Designing an antibody against a Planctomycetota TUDOR domain protein

The starting design is an antibody Fv set against the strands and neighboring loops of a hypervirulence associated protein TUDOR domain-containing protein from Planctomycetota. All structures and binding outcomes here are computer predictions, and none has been measured.

Target sequence: MADWVKRTQAIQVGDTVAYSKAFLQSTGQYTGDVPHARGKVTALQTLGKDVTLAEIEWDKPDLPGRVNVKNLTTARGIALGE

Starting design: VH: QVQLQESGPGLVAPSQSLSITCTVSGFSLTIHELNWVRQPPGKGLEWLGMILDYGDATYNSALKSRLSISKDNSKSQVFLKMNSLHTDDTARYYCARDANRKGFYWGQGTTLTVSS VL: DIVLTQSPASLSASVGETVTITCRASGNIGRKVAWYQQKQGKSPQLLVYYASRLDDGVPSRFSGSGSGTQYSLKINSLQPDDFGSYYCQHSYLISYTFGGGTKLEIK

Structure prediction before any mutation:
């Protein structure tokens, strides 16, 4: 199972998440709050396709309240450099 | 500093199309979504739709057939397009950002008048 | 498909009075309620989010409350600067809706 599939399939309500390394690299998000933010997943909704949105309460004040789970990783994934 | 600035044609004839641009600064459209809201003179606020960080848009169901929202992340711009304009579409059009599900931070808005 | 019904549609009150504006939802909307103030000719400004939390810089004479389908904005000790229109807003996962608004006139 590819690491990104394991990462996204494991995300559940109550998990602590961060933006994934792949997302940070592809979008150039190296400074500011984005690379360091941690948030708690408060809801999940699958939108009929391969899209699952997570509602997130971030520890930073100026981040979006919902994010596609493909762009997230868990605390375990953060420790593993994912 | 977060800023949102709408710009549009001001006056458009009925049956034509509207195109309004929201130019943003102080945040990235690769991270944040953006909303469109309108307000006819003397009336209330009507949410039109939004574009999500990954590029899909959602719309007010009553207007969906006439609306299109797109963006250019590299130019920090979001575009609202509305077809088949009626005089009822006369309104102030706002773009707005929702951070951390708190609520909207609004631009100044731009006025569209639909008249012959 | 949630509809927000604000009442009253308009309201006149004197400086120093306390007023309450209500927002009733057609279904349970949880804590995802915001309140905005809009002065004539200006953009809306956030007052309250998540039903009861004041945005930064908002005077403590404003307060939000409610649960389930009914929410309120209360303004204690009205000031001349409080006149304008007030809107409730519900946010759901991929959509937003606004109440019809309340016009507050200060006598």
């Amino acid at each position: 199972m590819a690491d990104w599939v394991k990462r996204t399939q494991a995300i559940q309500v109550g998990d602590t998440v961060a933006y994934s390394k792949a997302f940070l690299q592809s979008t150039g998000q190296y400074t500011g709050d984005v690379p360091h933010a941690r948030g708690k997943v408060t809801a999940l909704q699958t939108l009929g396709k391969d899209v699952t949105l997570a509602e997130i309460e971030w520890d930073k004040p100026d981040l979006p309240g919902r994010v596609n789970v493909k762009n997230l990783t868990t605390a375990r994934g953060i420790a593993l450099g994912e | 500093q977060v800023q949102l600035q709408e710009s549009g044609p001001g006056l458009v004839a009925p049956s034509q199309s509207l195109s309004i641009t929201c130019t943003v600064s102080g945040f990235s459209l690769t991270i944040h979504e953006l909303n469109w809201v309108r307000q006819p003179p003397g009336k209330g606020l009507e949410w039109l739709g939004m574009i999500l960080d990954y590029g899909d848009a959602t719309y007010n169901s009553a207007l969906k057939s006439r609306l299109s929202i797109s963006k250019d992340n590299s130019k920090s711009q979001v575009f609202l397009k509305m077809n088949s304009l009626h005089t009822d579409d006369t309104a102030r059009y706002y773009c707005a950002r929702d951070a951390n599900r708190k609520g909207f931070y609004w631009g100044q808005g731009t006025t569209l008048t639909v008249s012959s | 498909d949630i509809v927000l019904t604000q009442s009253p549609a308009s309201l006149s009150a004197s400086v120093g009075e306390t007023v309450t504006i209500t927002c009733r939802a057609s279904g349970n909307i949880g804590r995802k309620v915001a309140w905005y103030q809009q002065k004539q000719g200006k953009s809306p400004q956030l007052l309250v989010y998540y039903a009861s939390r004041l945005d930064d810089g908002v005077p403590s004479r404003f307060s939000g409350s409610g649960s389930g389908t009914q929410y309120s904005l209360k303004i204690n000790s009205l000031q001349p600067d409080d006149f304008g229109s007030y809107y409730c807003q519900h946010s759901y996962l991929i959509s937003y809706t606004f109440g019809g608004g309340t016009k507050l006139e200060i006598k």

HC and LC mark the antibody's heavy and light chains, each numbered sequentially. HC I31 rests against target F23, Q29, V34 and P64, with HC H32 beside target L63 and P64. Salt bridges join HC R97 to target D62, HC E33 to target R66, and both HC R101 and LC K32 to target E55. LC I94 lies against target L47. Each trial modifies the current lead, initially this design, and is compared with it.

1. What does HC D53T + HC R97Y do, in CDR-H2 and CDR-H3? It is predicted to weaken binding greatly. HC D53 only grazes target V67 and N71, and threonine makes no lasting contact. Tyrosine gives up the salt bridge from HC R97 to target D62, probably the larger loss, though the mutations are not tested separately.

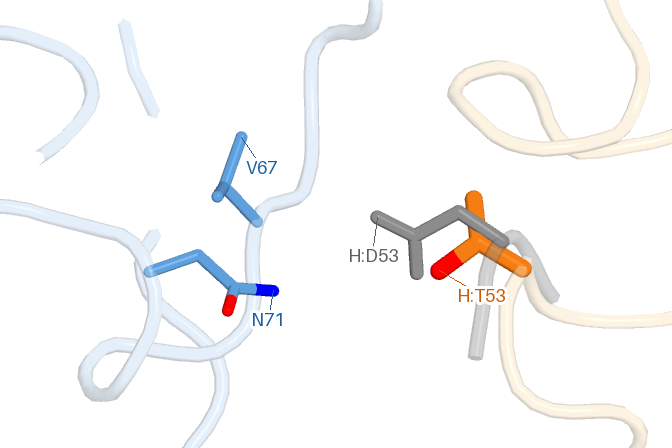
HC D53T near target V67 and N71, with the old side chain gray, the new one orange and target residues blue. Throughout, dashed lines are the polar contacts of just the one model drawn; the description keeps to bonds found in a majority of the models.

2. How does HC T30L + HC H32R fare in CDR-H1? It comes out behind in the prediction. Leucine, like the threonine before it, only brushes target T27. Arginine keeps the histidine's hydrogen bond to the target D62 backbone but loses its fit against target L63 and P64, a nonpolar patch that may suit a flat ring better.

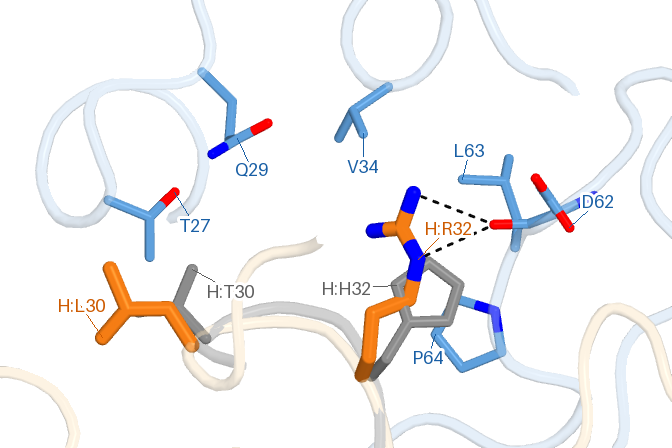
HC T30L + HC H32R with target T27, Q29, V34, D62, L63 and P64.

3. What follows from HC H32Y + HC D53E? Predicted binding is essentially unchanged. Tyrosine preserves the histidine's contacts and also leans on target D62, consistent with one ring substituting for another. The longer glutamate reaches the target N68 backbone with a hydrogen bond, but the pair brings no net gain and is not kept.

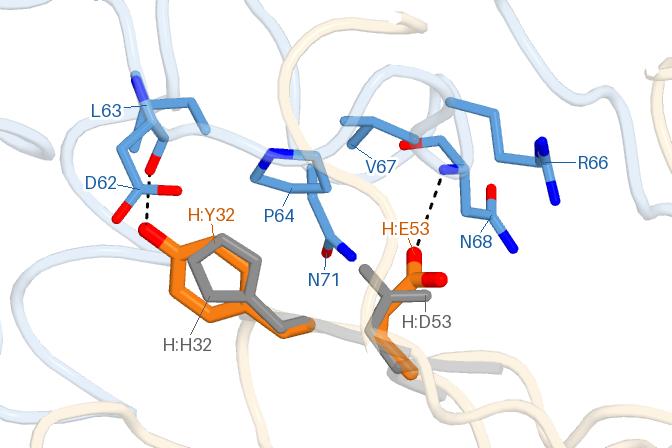
HC H32Y + HC D53E with target D62, L63, P64, V67, N68 and N71.

4. What about HC S28G + HC R101K, in CDR-H1 and CDR-H3? The pair underperforms in silico. Neither residue at HC 28 holds the target. Lysine stays near target E55, G65 and the like-charged R66, but lacks arginine's salt bridge to E55. HC I31 and H32 also slip off target P64, so either loop could be responsible.

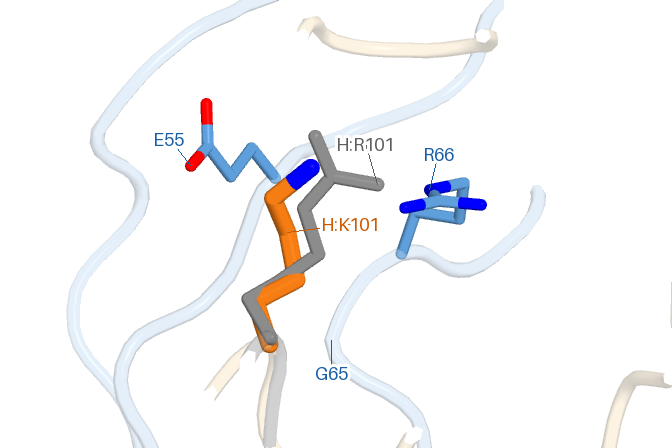
HC R101K with target E55, G65 and R66.

5. How does HC H32Y + HC R101N compare? It comes out about level in the prediction, and the lead stays. Tyrosine again covers target L63 and P64. Asparagine gives up the target E55 salt bridge, but hydrogen-bonds to the backbone of target I56 and G65 and removes a positive charge near target R66. That salt bridge therefore seems replaceable.

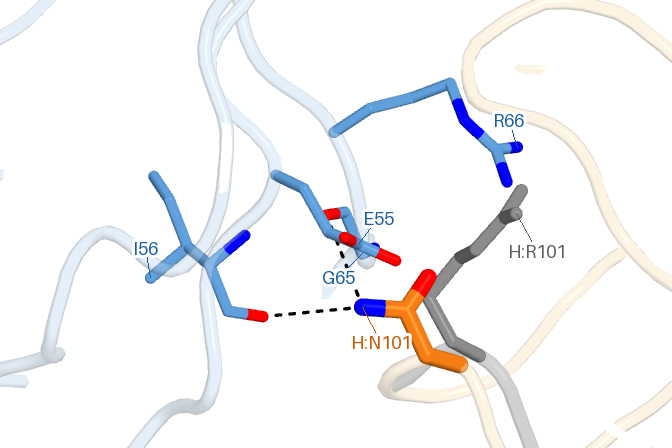
HC R101N with target E55, I56, G65 and R66.

6. What happens with HC A99G + LC I94Y, in CDR-H3 and CDR-L3? Predicted binding is sharply reduced. Tyrosine extends isoleucine's contact from target L47 to L53 as well. Glycine, however, loses alanine's contact with target D62, and neighboring HC N100 loses its hydrogen bonds to the target K60 and L63 backbone. A looser CDR-H3 is one possible explanation.

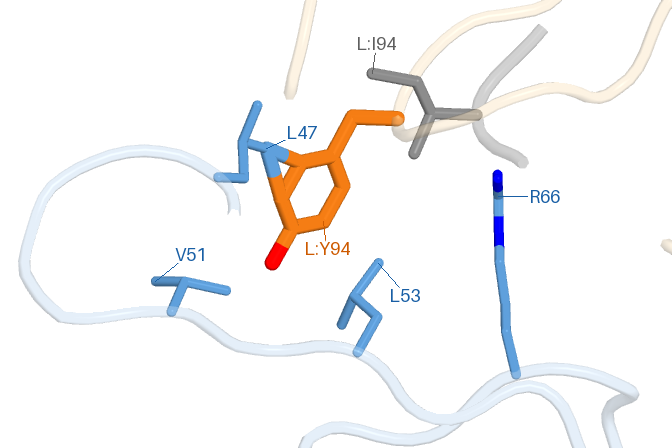
LC I94Y with target L47, V51, L53 and R66.

7. Where does HC T30A + HC A99R leave the design? It outperforms the start in silico and becomes the current lead. The small alanine settles against target T27, which threonine only skims, and HC I31 gains target Y19. Arginine has little contact with target D62, and HC H32 and N100 each lose a hydrogen bond. A snugger CDR-H1 may help, but neither mutation can be credited alone.

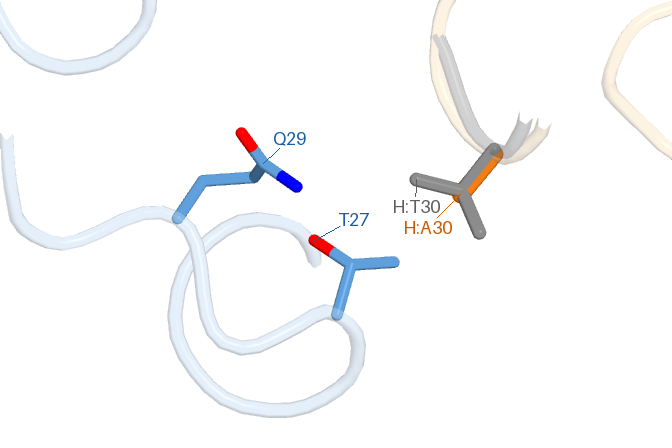
HC T30A with target T27 and Q29.

8. What is the effect of HC Y105K + LC K32H, in CDR-H3 and CDR-L1? It is predicted to weaken binding. HC Y105 has only a glancing contact with target D62 to lose. LC K32 has a salt bridge to target E55, which the shorter, mostly neutral histidine does not replace, making this the likelier cause.

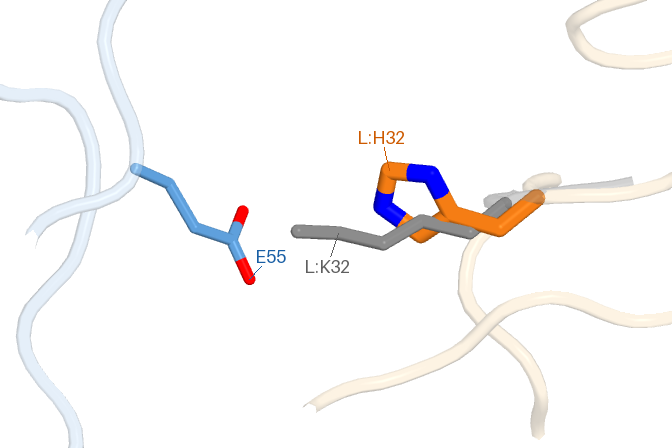
LC K32H with target E55.

9. How does HC H32N + LC I94V turn out? It falls far behind in the prediction. Valine still meets target L47, as isoleucine does. The small, polar asparagine largely withdraws from target L63 and P64, and HC I31 loses target Q29 and P64. This suggests that the ring at HC 32 also supports its neighbor.

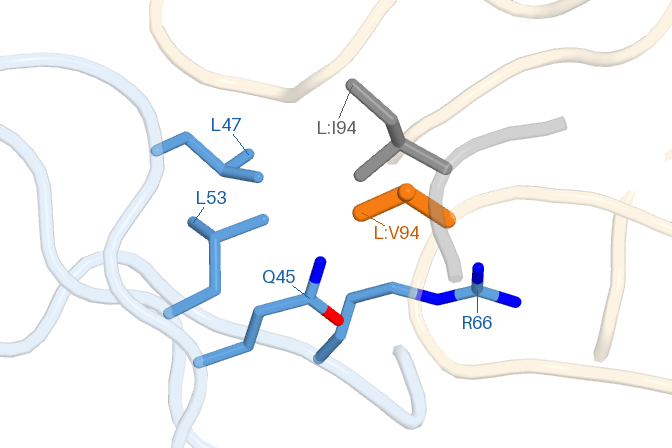
LC I94V with target Q45, L47, L53 and R66.

10. What comes of HC R97Y + LC I94W? It underperforms by a wide margin in silico. Tryptophan spreads beyond target L47 to Q45, V51 and L53, while tyrosine scarcely reaches target D62. The extra contact apparently cannot repay the lost salt bridge, although the bulky tryptophan could carry its own cost.

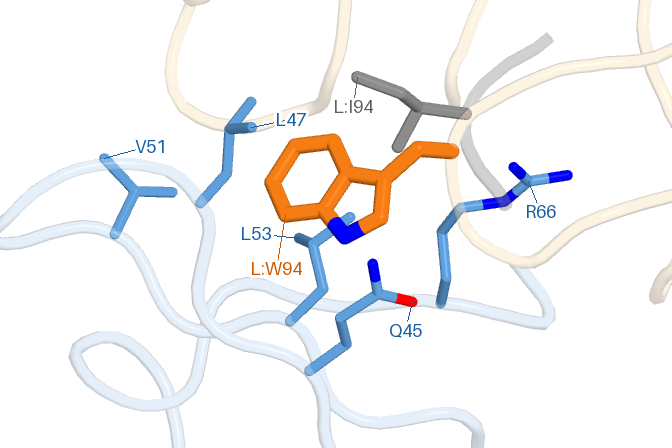
LC I94W with target Q45, L47, V51, L53 and R66.

11. And HC I31L + HC Y105G? Predicted binding is reduced. Leucine retains target Y19, F23, Q29 and V34 but misses P64, so isoleucine's branching may fit this pocket better. Glycine removes a faint contact with target D62 and might also loosen the base of CDR-H3.

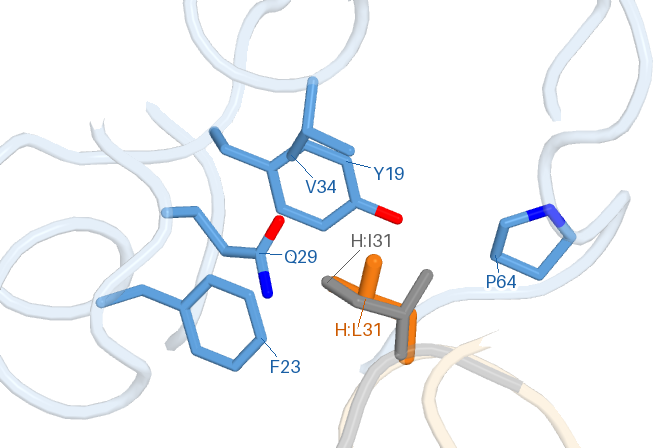
HC I31L with target Y19, F23, Q29, V34 and P64.

12. What does HC D53E + HC F104D do? It is predicted to strengthen binding, and both mutations are carried forward. Where aspartate only grazes the surface, glutamate lies against target V67 and hydrogen-bonds to the target N68 backbone and to N71. Neither residue at HC 104 steadily contacts the target. The added reach is a plausible cause, though HC D53E gives no gain alongside HC H32Y in trial 3.

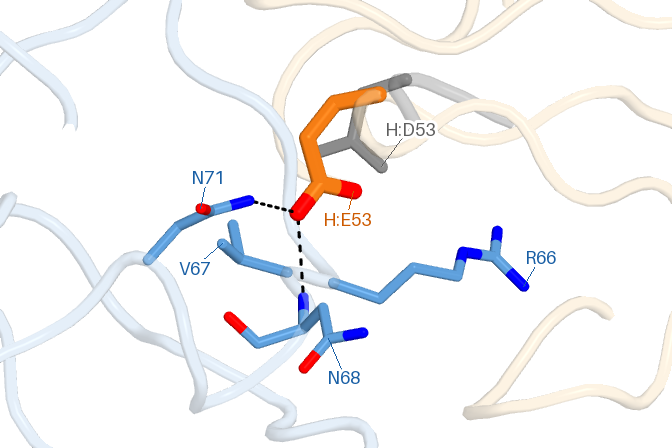
HC D53E with target R66, V67, N68 and N71.

13. What results from HC E33W + LC L93T, in CDR-H1 and CDR-L3? The pair comes out ahead in the prediction and becomes the current lead. Tryptophan trades the salt bridge with target R66 for contact with both R66 and L53; a broad ring can lie along an arginine and cover a leucine. Threonine gives up most of leucine's contacts around target Q45, E55 and R66, while CDR-H3 gains contact with target P61 and D62. The benefit may come from this overall resettling.

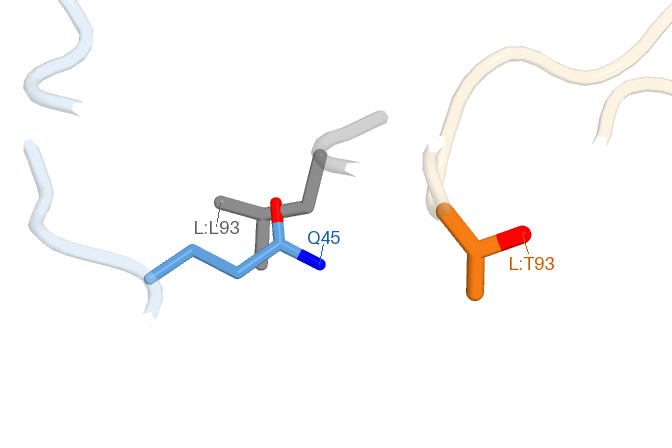
LC L93T with target Q45, the old binder laid onto the new pose.

14. How does HC R97M + LC T93N perform? It underperforms in silico. LC 93 gains a backbone hydrogen bond with target R66, but LC S91 loses one. Methionine has much of arginine's length without its charge, and both the target D62 salt bridge and HC N100's hydrogen bond to D62 disappear. Charge appears to matter here.

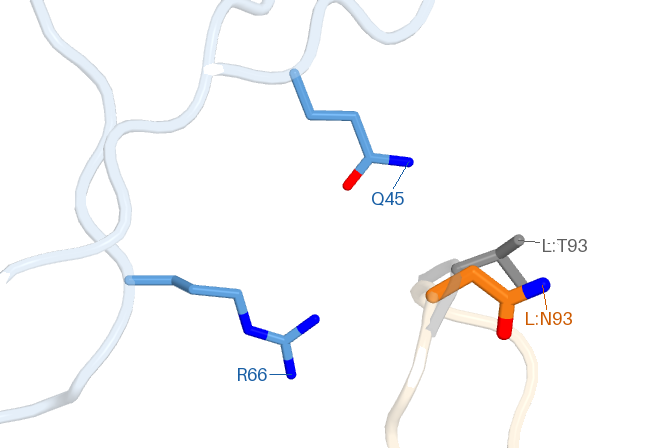
LC T93N with target Q45 and R66.

15. What happens with HC A30F + HC R97Y? Predicted binding drops steeply. Phenylalanine contacts target T27 just as alanine does, gaining no partner for its bulk. Tyrosine hydrogen-bonds to target D62 this time, but a neutral bond seems a poor substitute for the salt bridge.

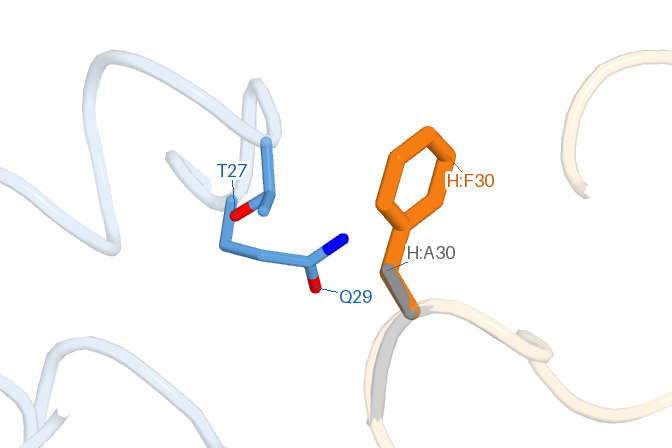
HC A30F with target T27 and Q29.

16. What about HC L52F + HC R97Y, in CDR-H2 and CDR-H3? This is predicted to weaken binding greatly. Phenylalanine loses leucine's contact with target L53, and tyrosine lets go of target D62. HC N100 also leaves D62, and HC D98 loses its salt bridge to target R66. Since every pair containing HC R97Y fares similarly, little can be concluded about HC L52F.

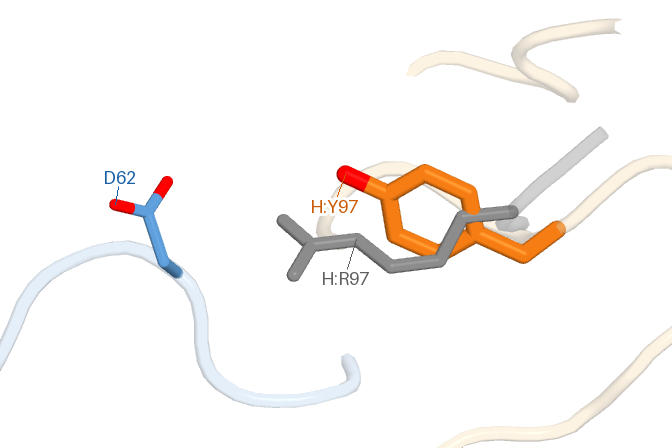
HC R97Y with target D62.

17. How does HC H32N + LC S91L compare? It comes out far behind in the prediction. Asparagine loses the histidine's contact with target L63, and leucine loses the backbone hydrogen bond between LC S91 and target R66. HC R97 and N100 also lose their bonds to target D62, suggesting that the disturbance spreads to CDR-H3.

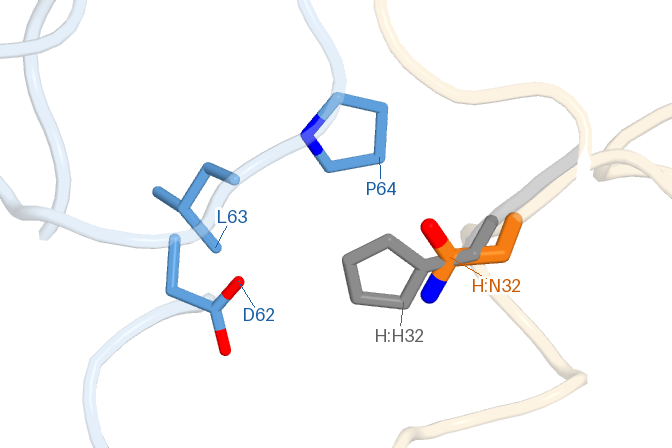
HC H32N with target D62, L63 and P64.

18. What does HC A30K + HC I31Y do? It underperforms heavily in silico. Lysine keeps alanine's contact with target T27. Tyrosine adds a hydrogen bond to T27 but loses isoleucine's contact with target P64, and HC E53, HC R101 and LC S91 each lose a hydrogen bond. The larger side chains may shift the whole antibody.

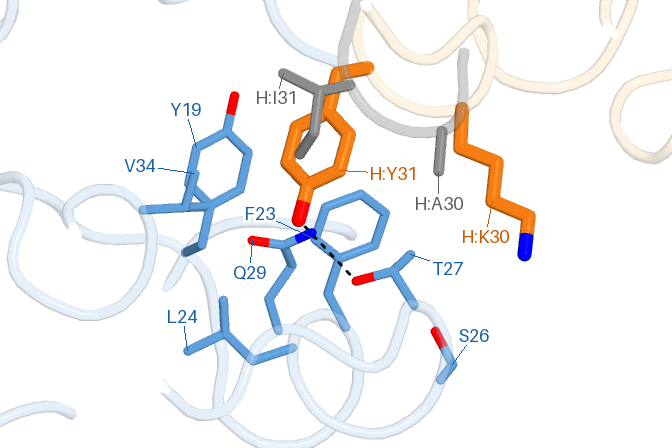
HC A30K + HC I31Y with target Y19, F23, T27, Q29 and V34.

The best design overall is the lead from trial 13, carrying HC T30A + HC E33W + HC D53E + HC A99R + HC F104D + LC L93T. Its predicted binding is greatly improved over the start, and its interface is modelled with confidence.

Final design: VH: QVQLQESGPGLVAPSQSLSITCTVSGFSLAIHWLNWVRQPPGKGLEWLGMILEYGDATYNSALKSRLSISKDNSKSQVFLKMNSLHTDDTARYYCARDRNRKGDYWGQGTTLTVSS VL: DIVLTQSPASLSASVGETVTITCRASGNIGRKVAWYQQKQGKSPQLLVYYASRLDDGVPSRFSGSGSGTQYSLKINSLQPDDFGSYYCQHSYTISYTFGGGTKLEIK

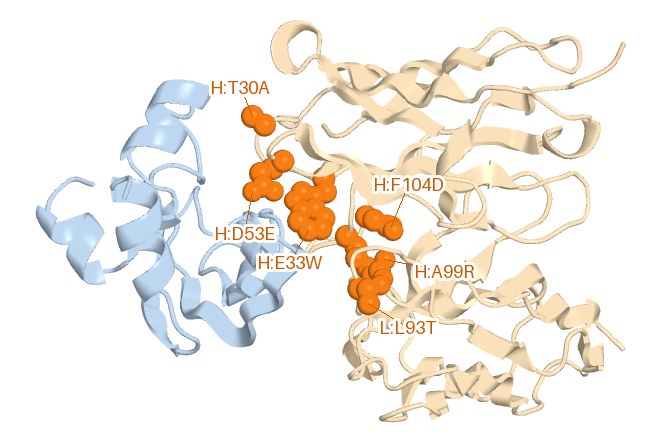
The whole final complex, with the target pale blue, the binder pale orange and side chains that differ from the start as orange spheres.

Because mutations come in pairs, the preferences of single positions are inferences. The predictions most consistently favor arginine at HC 97, paired with target D62, and a ring at HC 32, histidine or tyrosine, against target L63. They also favor isoleucine at HC 31, among target Y19, F23, Q29, V34 and P64, with a small alanine at HC 30 beside target T27.

On the target's strands, the favored design places tryptophan at HC 33 over target L53 and R66, and glutamate at HC 53 reaching target V67, N68 and N71. It keeps lysine at LC 32 for target E55 and isoleucine at LC 94 for target L47. HC D98, LC S91 and LC Y96 supply polar partners for target R66, while HC N100, R101 and K102 grip the target loop around P61 and D62.

The predictions argue against neutral residues at HC 97, asparagine or arginine at HC 32, and added bulk at HC 30 and 31. Larger rings at LC 94 touch more of the target yet appear only in designs that fall far behind, so extra contact is no reason to give up the hold on target D62, L63 and P64.